Designing a minibinder against a Sphingomonas peptidase domain protein

The target is a peptidase S24/S26A/S26B/S26C domain-containing protein from Sphingomonas sp. Leaf242. Its binding site consists mainly of exposed strands, with helix and loop residues at the edges.

Target sequence: MFKETFALDASVIEQVAPGRSTTPLTFKAIRVDTRVDAREIDLGAILLVDQAGPRIGRQGALMLYTYAGFAGVSEMFRHPDGTVELLRAADTSIRIALKDLRIWGQVLWIGQPAK

Starting design, a 64-residue minibinder: MKKKKKSNYSHSVYNEDGNPYPYVVLLDDDEYYFDTLEEAKEFIKKKGNKGKLLYRVKLEIIIN

This is the structural model for those sequences.
């Protein structure tokens, strides 16, 4: 019985994760089968996610997260009071206690049809 | 038929540990599976620079 897999041209890995193409053990694909709070990510999209440790606070890093039954993709900033600020679509942000936030990893690549 | 490990490829999707091989070469309606990019590239060279090289990962869904 096959476990479901996703395949893409190996050159994409070299482009989005330079220096990591030889050991791909930390990557997985996530099919978006539920609404994700993120600009330009629709149902049916495939997210390539790097599971190696979350990188909160790194500029430009999009993180896949879940919170209170919702999923989202955003930049994250950790504040001194122990909360994480999520930069959501529509120019809003929310703060969530880190303990209530599940971070799945960094989104390296998004595959979906053009609109 | 068992093959000695002299070539760096497998016809099985999964390795002995049950993990999928991450690199796939599609050549002449066959699929060849490798642990590393280097092994896959070496195979393509031995086959006259033929075949399409893919990177493969588990596909999952979000579980809340």
């Amino acid at each position: 019985m096959f476990k479901e897999t996703f395949a893409l041209d190996a050159s994409v890995i070299e482009q989005v994760a330079p220096g990591r193409s030889t050991t791909p053990l930390t990557f997985k694909a996530i099919r978006v089968d539920t609404r994700v709070d993120a600009r330009e990510i629709d149902l049916g999209a495939i997210l390539l996610v790097d599971q190696a440790g979350p990188r909160i606070g790194r500029q430009g890093a999009l993180m896949l997260y879940t919170y209170a039954g919702f999923a989202g993709v955003s930049e994250m900033f950790r504040h001194p009071d122990g909360t994480v600020e999520l930069l959501r679509a529509a120019d809003t942000s929310i703060r969530i206690a880190l303990k209530d936030l599940r971070i799945w990893g960094q989104v390296l690549w998004i595959g979906q049809p053009a609109k | 038929m068992k093959k000695k490990k002299k070539s760096n490829y497998s016809h099985s999707v999964y390795n002995e540990d049950g993990n999928p091989y991450p690199y796939v070469v599609l050549l002449d309606d066959d699929e060849y599976y490798f642990d590393t990019l280097e092994e896959a590239k070496e195979f393509i060279k031995k086959k006259g620079n033929k075949g399409k090289l893919l990177y493969r990962v588990k596909l999952e869904i979000i579980i809340n």

All structures and binding effects here are computed, and only experiments could confirm them. At the start, the binder's third strand, around positions 53 to 60, makes backbone hydrogen bonds to target E4, F6, L8 and A10 along one edge, and to target A29 and R31 along the other. Each step applies swaps to the binder in the running best, initially the starting design.

1. How do L to E at position 53 and Y to F at position 55 rate as a modification? Harmful, the model predicts. Binder L53 originally rests against target A10, while Y55 touches A10, I13 and F27. The variant has no reliable pose, so its contacts are unknown. A charge beside nonpolar A10 may be costly, but the lost tyrosine hydroxyl could also matter. The starting design stays.

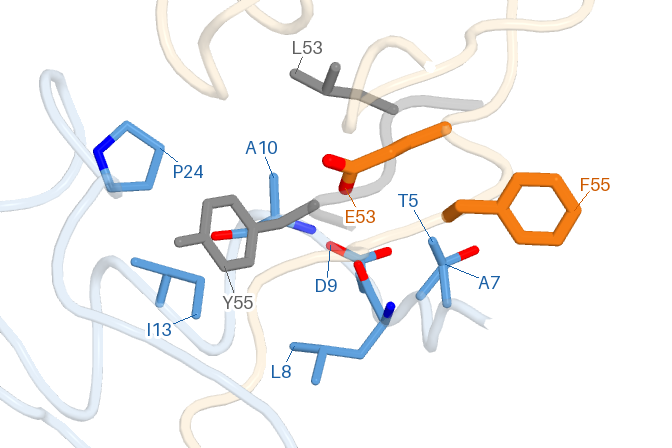
Swaps at binder positions 53 and 55, overlaid on the earlier pose near target A10 and I13, with old side chains gray, new ones orange and target residues blue. In every panel, a dashed line is a polar contact in that particular model; the discussion ignores those that don't recur across predictions.

2. What consequence does V to F at position 57 have? Predicted binding becomes stronger. Valine touches target F27, K28, A29 and L48. Phenylalanine gives up K28 but also reaches F6, I13 and P24, keeping the backbone bond to F6. The ring probably fills a hydrophobic hollow that valine only partly occupies, outweighing the loss of a backbone bond from binder K58 to target A29. This becomes the running best.

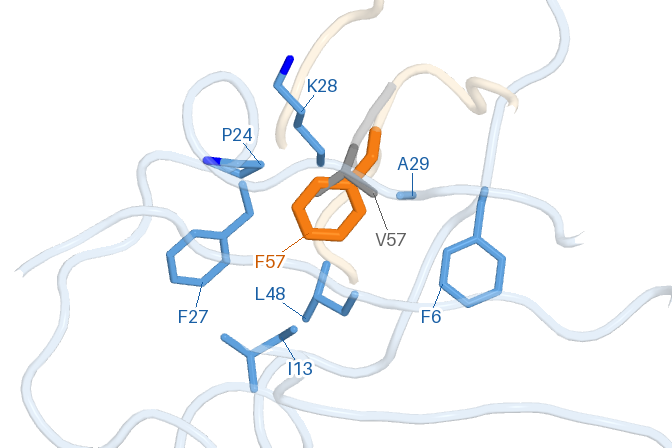
V to F at binder position 57, among target F6, I13, F27 and L48.

3. If Y to R at position 55 and R to L at position 56 were the only differences from the running best, would predicted binding remain the same? No, it would fall sharply. Binder Y55 lies against target A10, I13, T22 and P24, and R56 against T5 and A7. No dependable pose emerges afterward. Arginine's charge may suit the largely nonpolar patch poorly, though either swap could be responsible. Both are dropped.

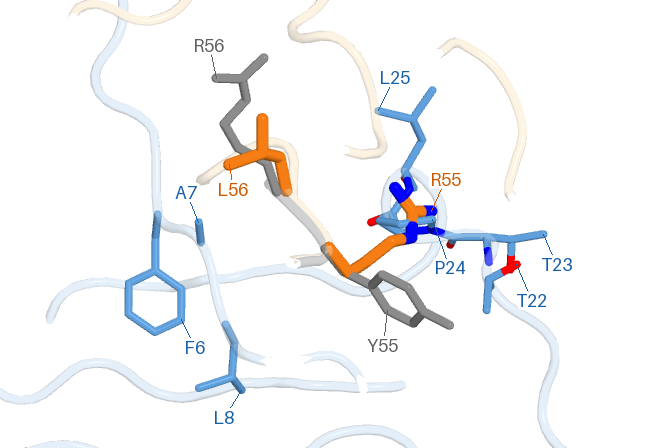
Swaps at binder positions 55 and 56, overlaid on the earlier pose near target A7, T22 and P24.

4. Do E to R at position 60 and I to H at position 62 raise predicted binding? They don't; they lower it. Arginine keeps the backbone bonds to target A29 and R31 but brings a positive charge close to target K28. Histidine trades contact with target I30, A71 and W104 for a hydrogen bond to D33. Repulsion and lost nonpolar contact are both plausible costs, and the pair is discarded.

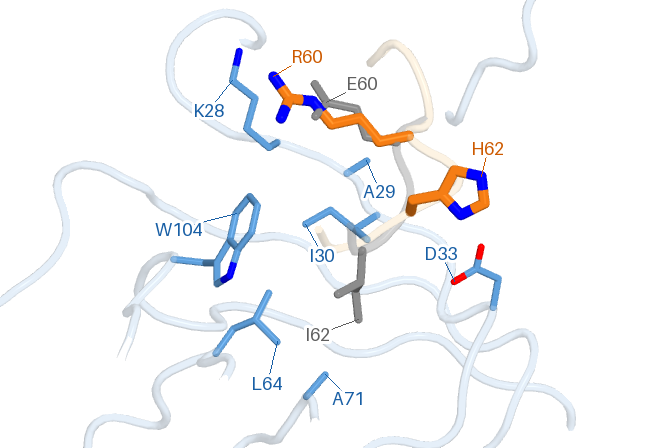
Swaps at binder positions 60 and 62, with target K28, I30, D33 and W104.

5. Relative to the running best, would V to L at position 13 and L to R at position 53 be expected to raise or lower binding? Lower it, by a large margin. Binder V13 has no consistent contact with the target, whereas L53 covers target A10 and bonds to its backbone. The variant cannot be placed reliably. Losing that leucine is the more obvious suspect, though position 13 could affect the binder's own fold. Neither swap is kept.

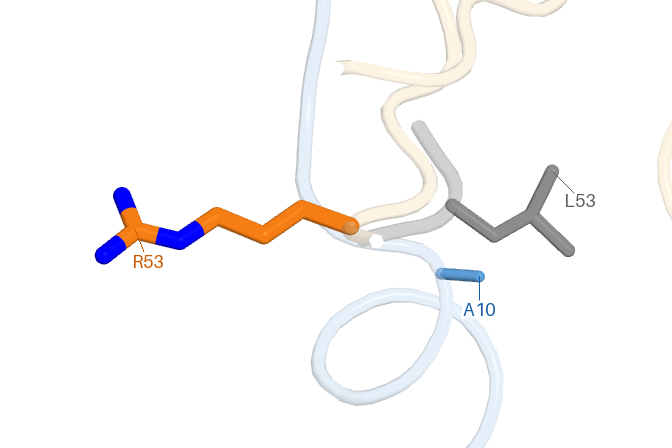
L to R at binder position 53, overlaid on the earlier pose beside target A10.

6. How should we rate R to Q at position 56, K to I at position 58 and I to W at position 63? Beneficial, by prediction. Glutamine retains contact with target T5 but loses A7. Isoleucine rests against target K3, where lysine had placed a like charge. At position 63, a residue that only grazes target R102 and W104 gives way to a ring lying against T34, T66, G69 and F70. Less repulsion and more buried surface may both help, but their shares are unknown. All three swaps enter the running best.

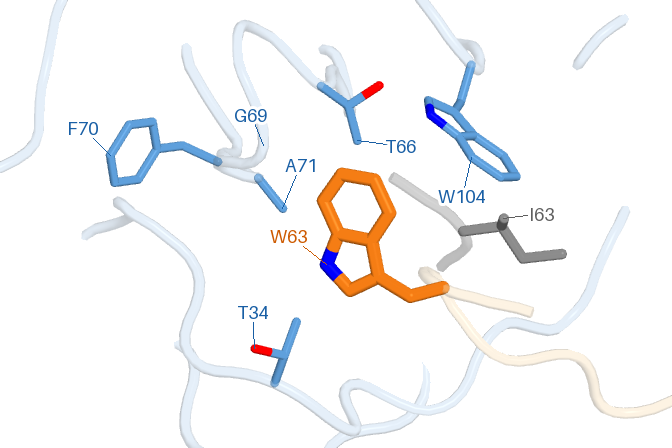
I to W at binder position 63, near target T34, T66, G69 and F70.

7. What follows from L to R at position 54, L to I at position 59 and I to F at position 62? Computed binding becomes weaker. Arginine adds a salt bridge to target D9, and phenylalanine extends beyond target A71 to I30, L64, T66 and W104. However, I59 loses leucine's contacts with target A29 and I30, and binder W63 loses T66 and G69. The gains seem to come at the expense of an existing fit, and the set is rejected.

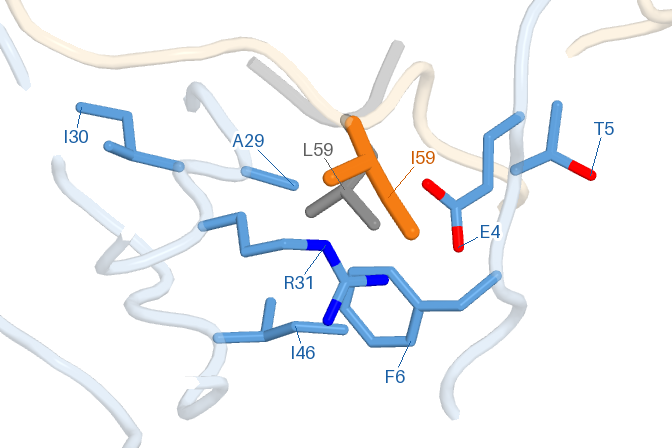
L to I at binder position 59, with target F6, A29, I30 and I46.

8. With K to V at position 52 and E to D at position 60, would predicted binding remain the same? Yes, roughly, but the binder sits differently. Position 52 moves from target D9 to T34, V36 and A71. Position 60 leaves its salt bridge with target K28 and its backbone bonds to A29 and R31, pairing with F6 and L8 instead. This says little about how either swap suits the original pose, and the running best is unchanged.

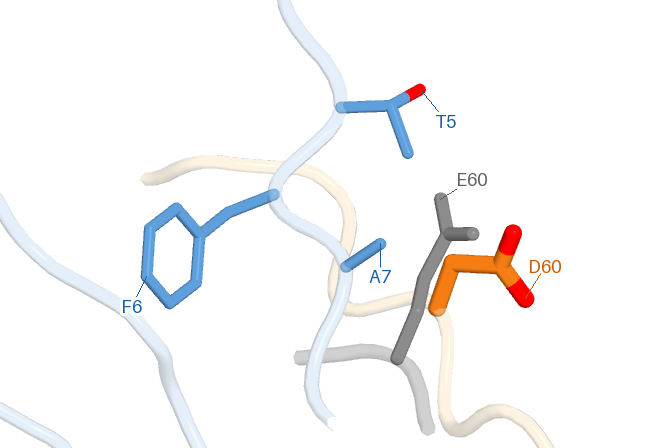
E to D at binder position 60, with the old binder overlaid on the new pose near target T5, F6 and A7.

9. Does I to N at position 61 raise binding? It doesn't; predicted binding is about flat. Like isoleucine, asparagine touches target D33, and it adds a hydrogen bond to R31. That bond may merely replace one to water, which would explain why this loop position accepts a polar residue without clear gain. The design keeps I61.

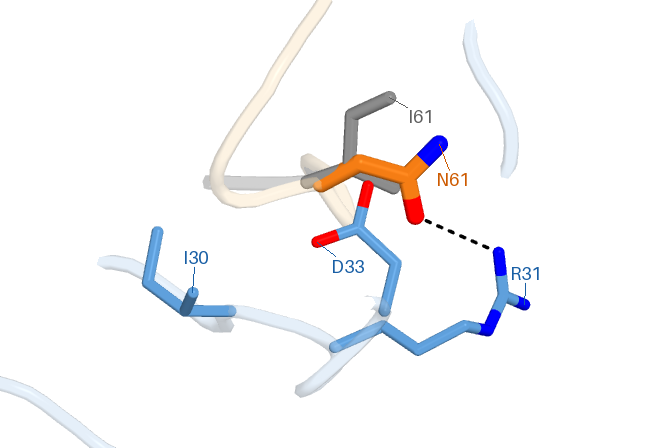
I to N at binder position 61, beside target R31 and D33.

10. Would F to E at position 57 and L to F at position 59 be expected to raise or lower binding? Lower it greatly. Binder F57 normally nestles among target I13, F27, A29 and L48, and L59 contacts a stretch including F6, I30 and I46. The variant yields no trustworthy pose. A buried charge at 57 and crowding at 59 are both possible causes, and neither swap survives.

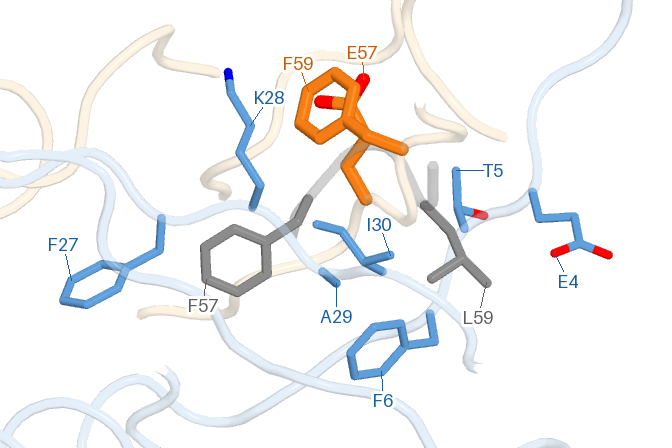
Swaps at binder positions 57 and 59, with target F6, F27, A29 and I30.

11. How does K to Q at position 52 rate? Very harmful, according to the model. Lysine lies against target D9, and with glutamine there is no convincing pose. Lost attraction to the aspartate might contribute, but this modest contact hardly explains so large a drop, especially as valine is tolerated in the different pose of step 8. K52 stays.

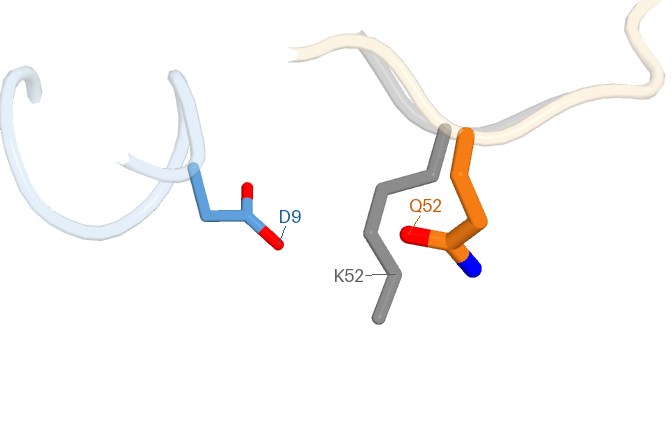
K to Q at binder position 52, overlaid on the earlier pose beside target D9.

12. What do Q to N at position 56 and F to Q at position 57 do to binding? It is predicted to become much weaker. The shorter N56 only brushes target T5. Q57 keeps the backbone bond to target F6 and adds a hydrogen bond to the backbone of F27, but loses the ring's contacts with I13, F27, A29 and L48. A polar bond appears to be poor compensation for that hydrophobic fit, although position 56 may share the blame. Both swaps are dropped.

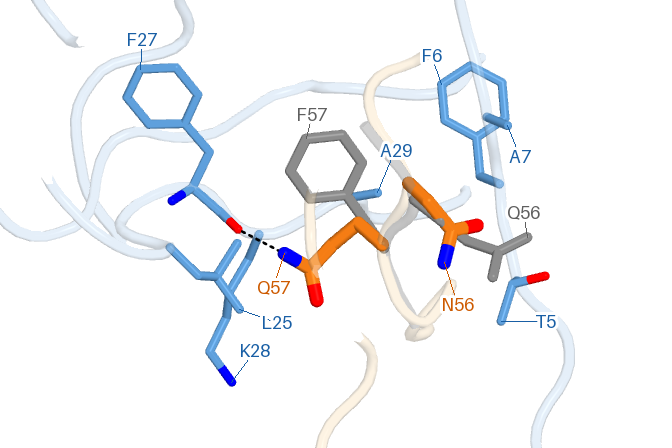
Swaps at binder positions 56 and 57, with target T5, F6, F27 and A29.

13. If Y to W at position 55 were the only difference, would binding remain the same? Yes, about the same in the prediction. Tryptophan keeps tyrosine's contacts with target A10, I13 and T22 and adds T23, P24 and F27. There is evidently room for a larger ring, but touching more residues brings no clear benefit. The swap is not adopted.

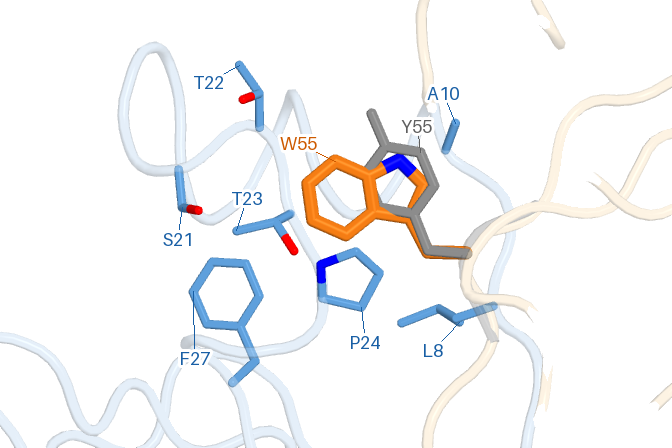
Y to W at binder position 55, near target A10, T22, P24 and F27.

14. Do L to A at position 53 and E to D at position 60 raise predicted binding? They don't; they lower it steeply, and no reliable pose remains. Alanine offers less surface to target A10 than leucine, and aspartate may be too short to reach target K28 as glutamate does. Either shortening could matter, and the running best stands.

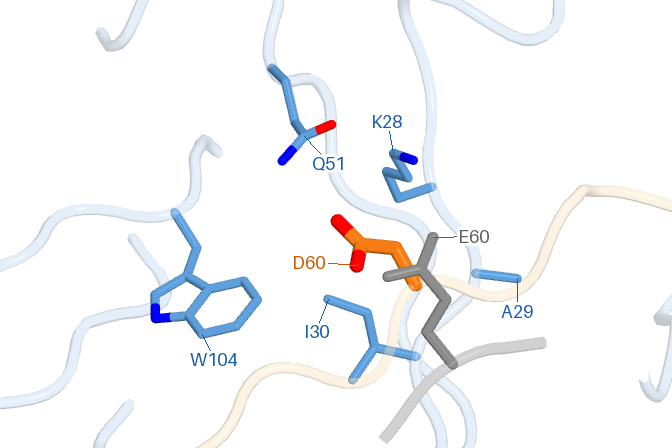
E to D at binder position 60, overlaid on the earlier pose near target K28, A29 and I30.

15. Would P to A at position 20, L to Y at position 59 and E to Q at position 60 be expected to raise or lower binding? Lower it substantially. Alanine largely loses proline's contact with target T5. Tyrosine touches the same residues as leucine, though perhaps less comfortably. Neutral glutamine loses the salt bridge to target K28 and the backbone bond to R31. These losses offer a plausible explanation without singling out one swap, and none is kept.

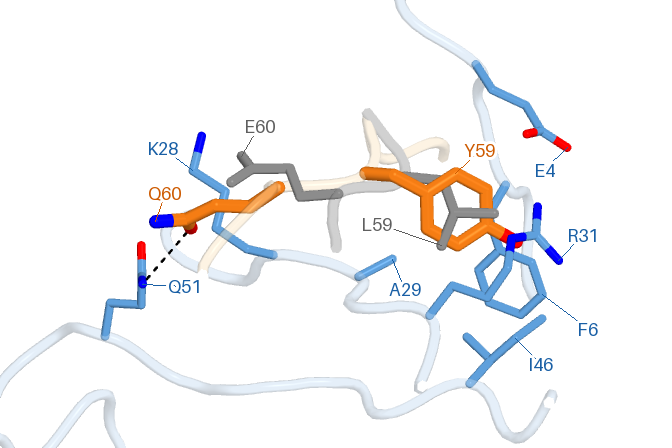
Swaps at binder positions 59 and 60, with target F6, K28, R31 and I46.

16. How do L to H at position 54 and Y to V at position 55 rate? Beneficial, the model suggests. Histidine keeps leucine's contacts with target A7, L8 and D9. Valine retains I13 and the backbone bond to L8, exchanging A10 and T22 for P24, while binder K52 loses contact with target D9. The contacts do not clearly explain the gain, though valine's preference for strands may help. Both swaps join the running best.

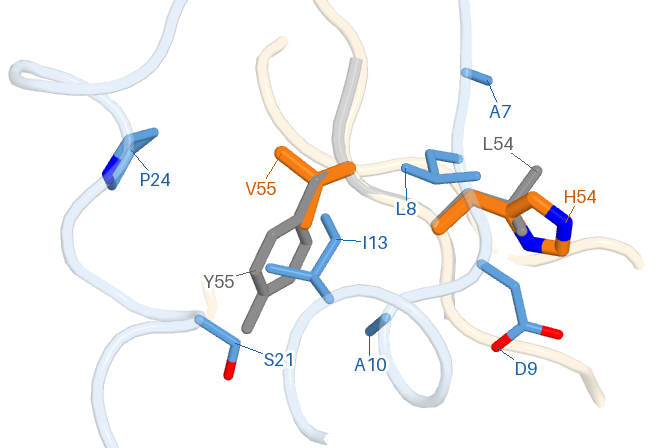
Swaps at binder positions 54 and 55, with target A7, D9, I13 and P24.

17. What consequence do V to Y at position 13 and Q to Y at position 56 have? Predicted binding becomes far weaker. V13 only skims target T5, and Y13 finds no lasting contact. Y56 touches target A7 in place of T5, while binder Y14 loses T5 and H54 loses A7. The bulky rings may displace their neighbours, at a cost that a new hydrogen bond from binder N19 to target K3 does not repay. The pair is discarded.

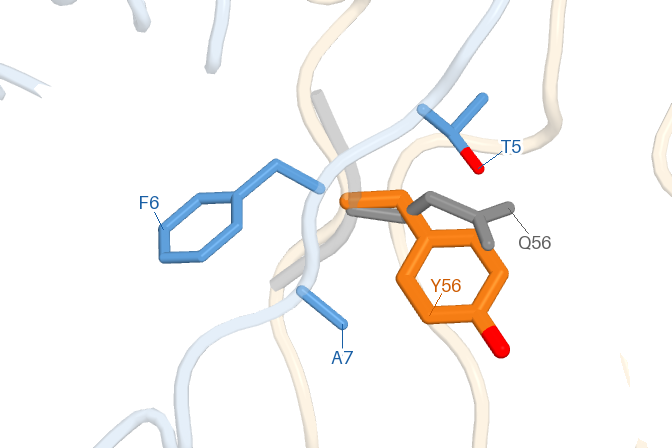
Q to Y at binder position 56, beside target T5, F6 and A7.

18. If F to E at position 57 were the only difference, would predicted binding remain the same? No, it would drop severely. The ring sits among target I13, F27, A29 and L48, and glutamate leaves the binder without a dependable pose. Unlike step 10, this isolates the swap, supporting the inference that the hollow needs a nonpolar occupant. F57 stays.

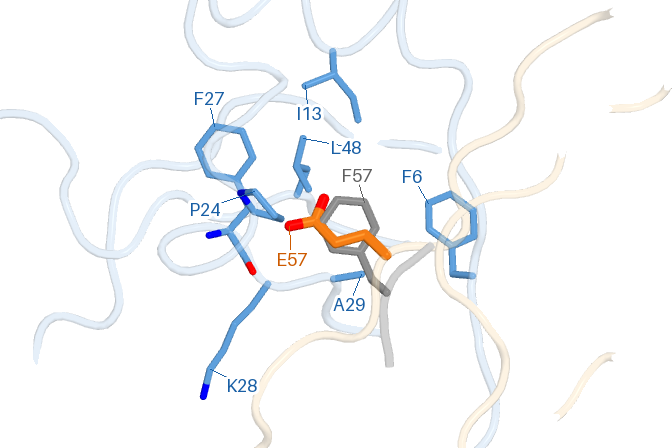
F to E at binder position 57, overlaid on the earlier pose among target I13, F27, A29 and L48.

The overall best is the design from step 16, which carries H54, V55, Q56, F57, I58 and W63. It is predicted to bind far better than the start, with a confidently modelled interface.

Final design: MKKKKKSNYSHSVYNEDGNPYPYVVLLDDDEYYFDTLEEAKEFIKKKGNKGKLHVQFILEIIWN

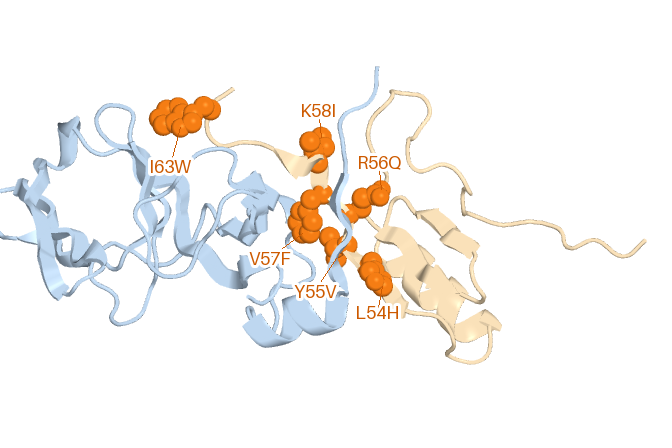
The final complex, with the target pale blue, the binder pale orange and side chains that differ from the start as orange spheres.

For this target, the predictions favor a binder strand that pairs with target E4 to A10 on one side and A29 and R31 on the other. The clearest side-chain preference is phenylalanine at binder position 57, facing target I13, F27, A29 and L48. They also favor keeping L53 against target A10, L59 near target F6 and I46, and E60 beside target K28, although these positions change only alongside others. Histidine at 54 with valine at 55 is favored as a pair, and Q56, I58 and W63 as a group, placing an uncharged residue by target K3 and a broad ring by target F70. Position 55 accepts nonpolar side chains of quite different sizes, and 61 accepts asparagine.

The predictions argue against charged or polar residues at 57 and against glutamine at 52. More tentatively, they disfavor charge at 53 or 55, a positive residue at 60, and tyrosines at 13 and 56 together. Added contacts or hydrogen bonds seem worth little when they disturb the fit of the central strand.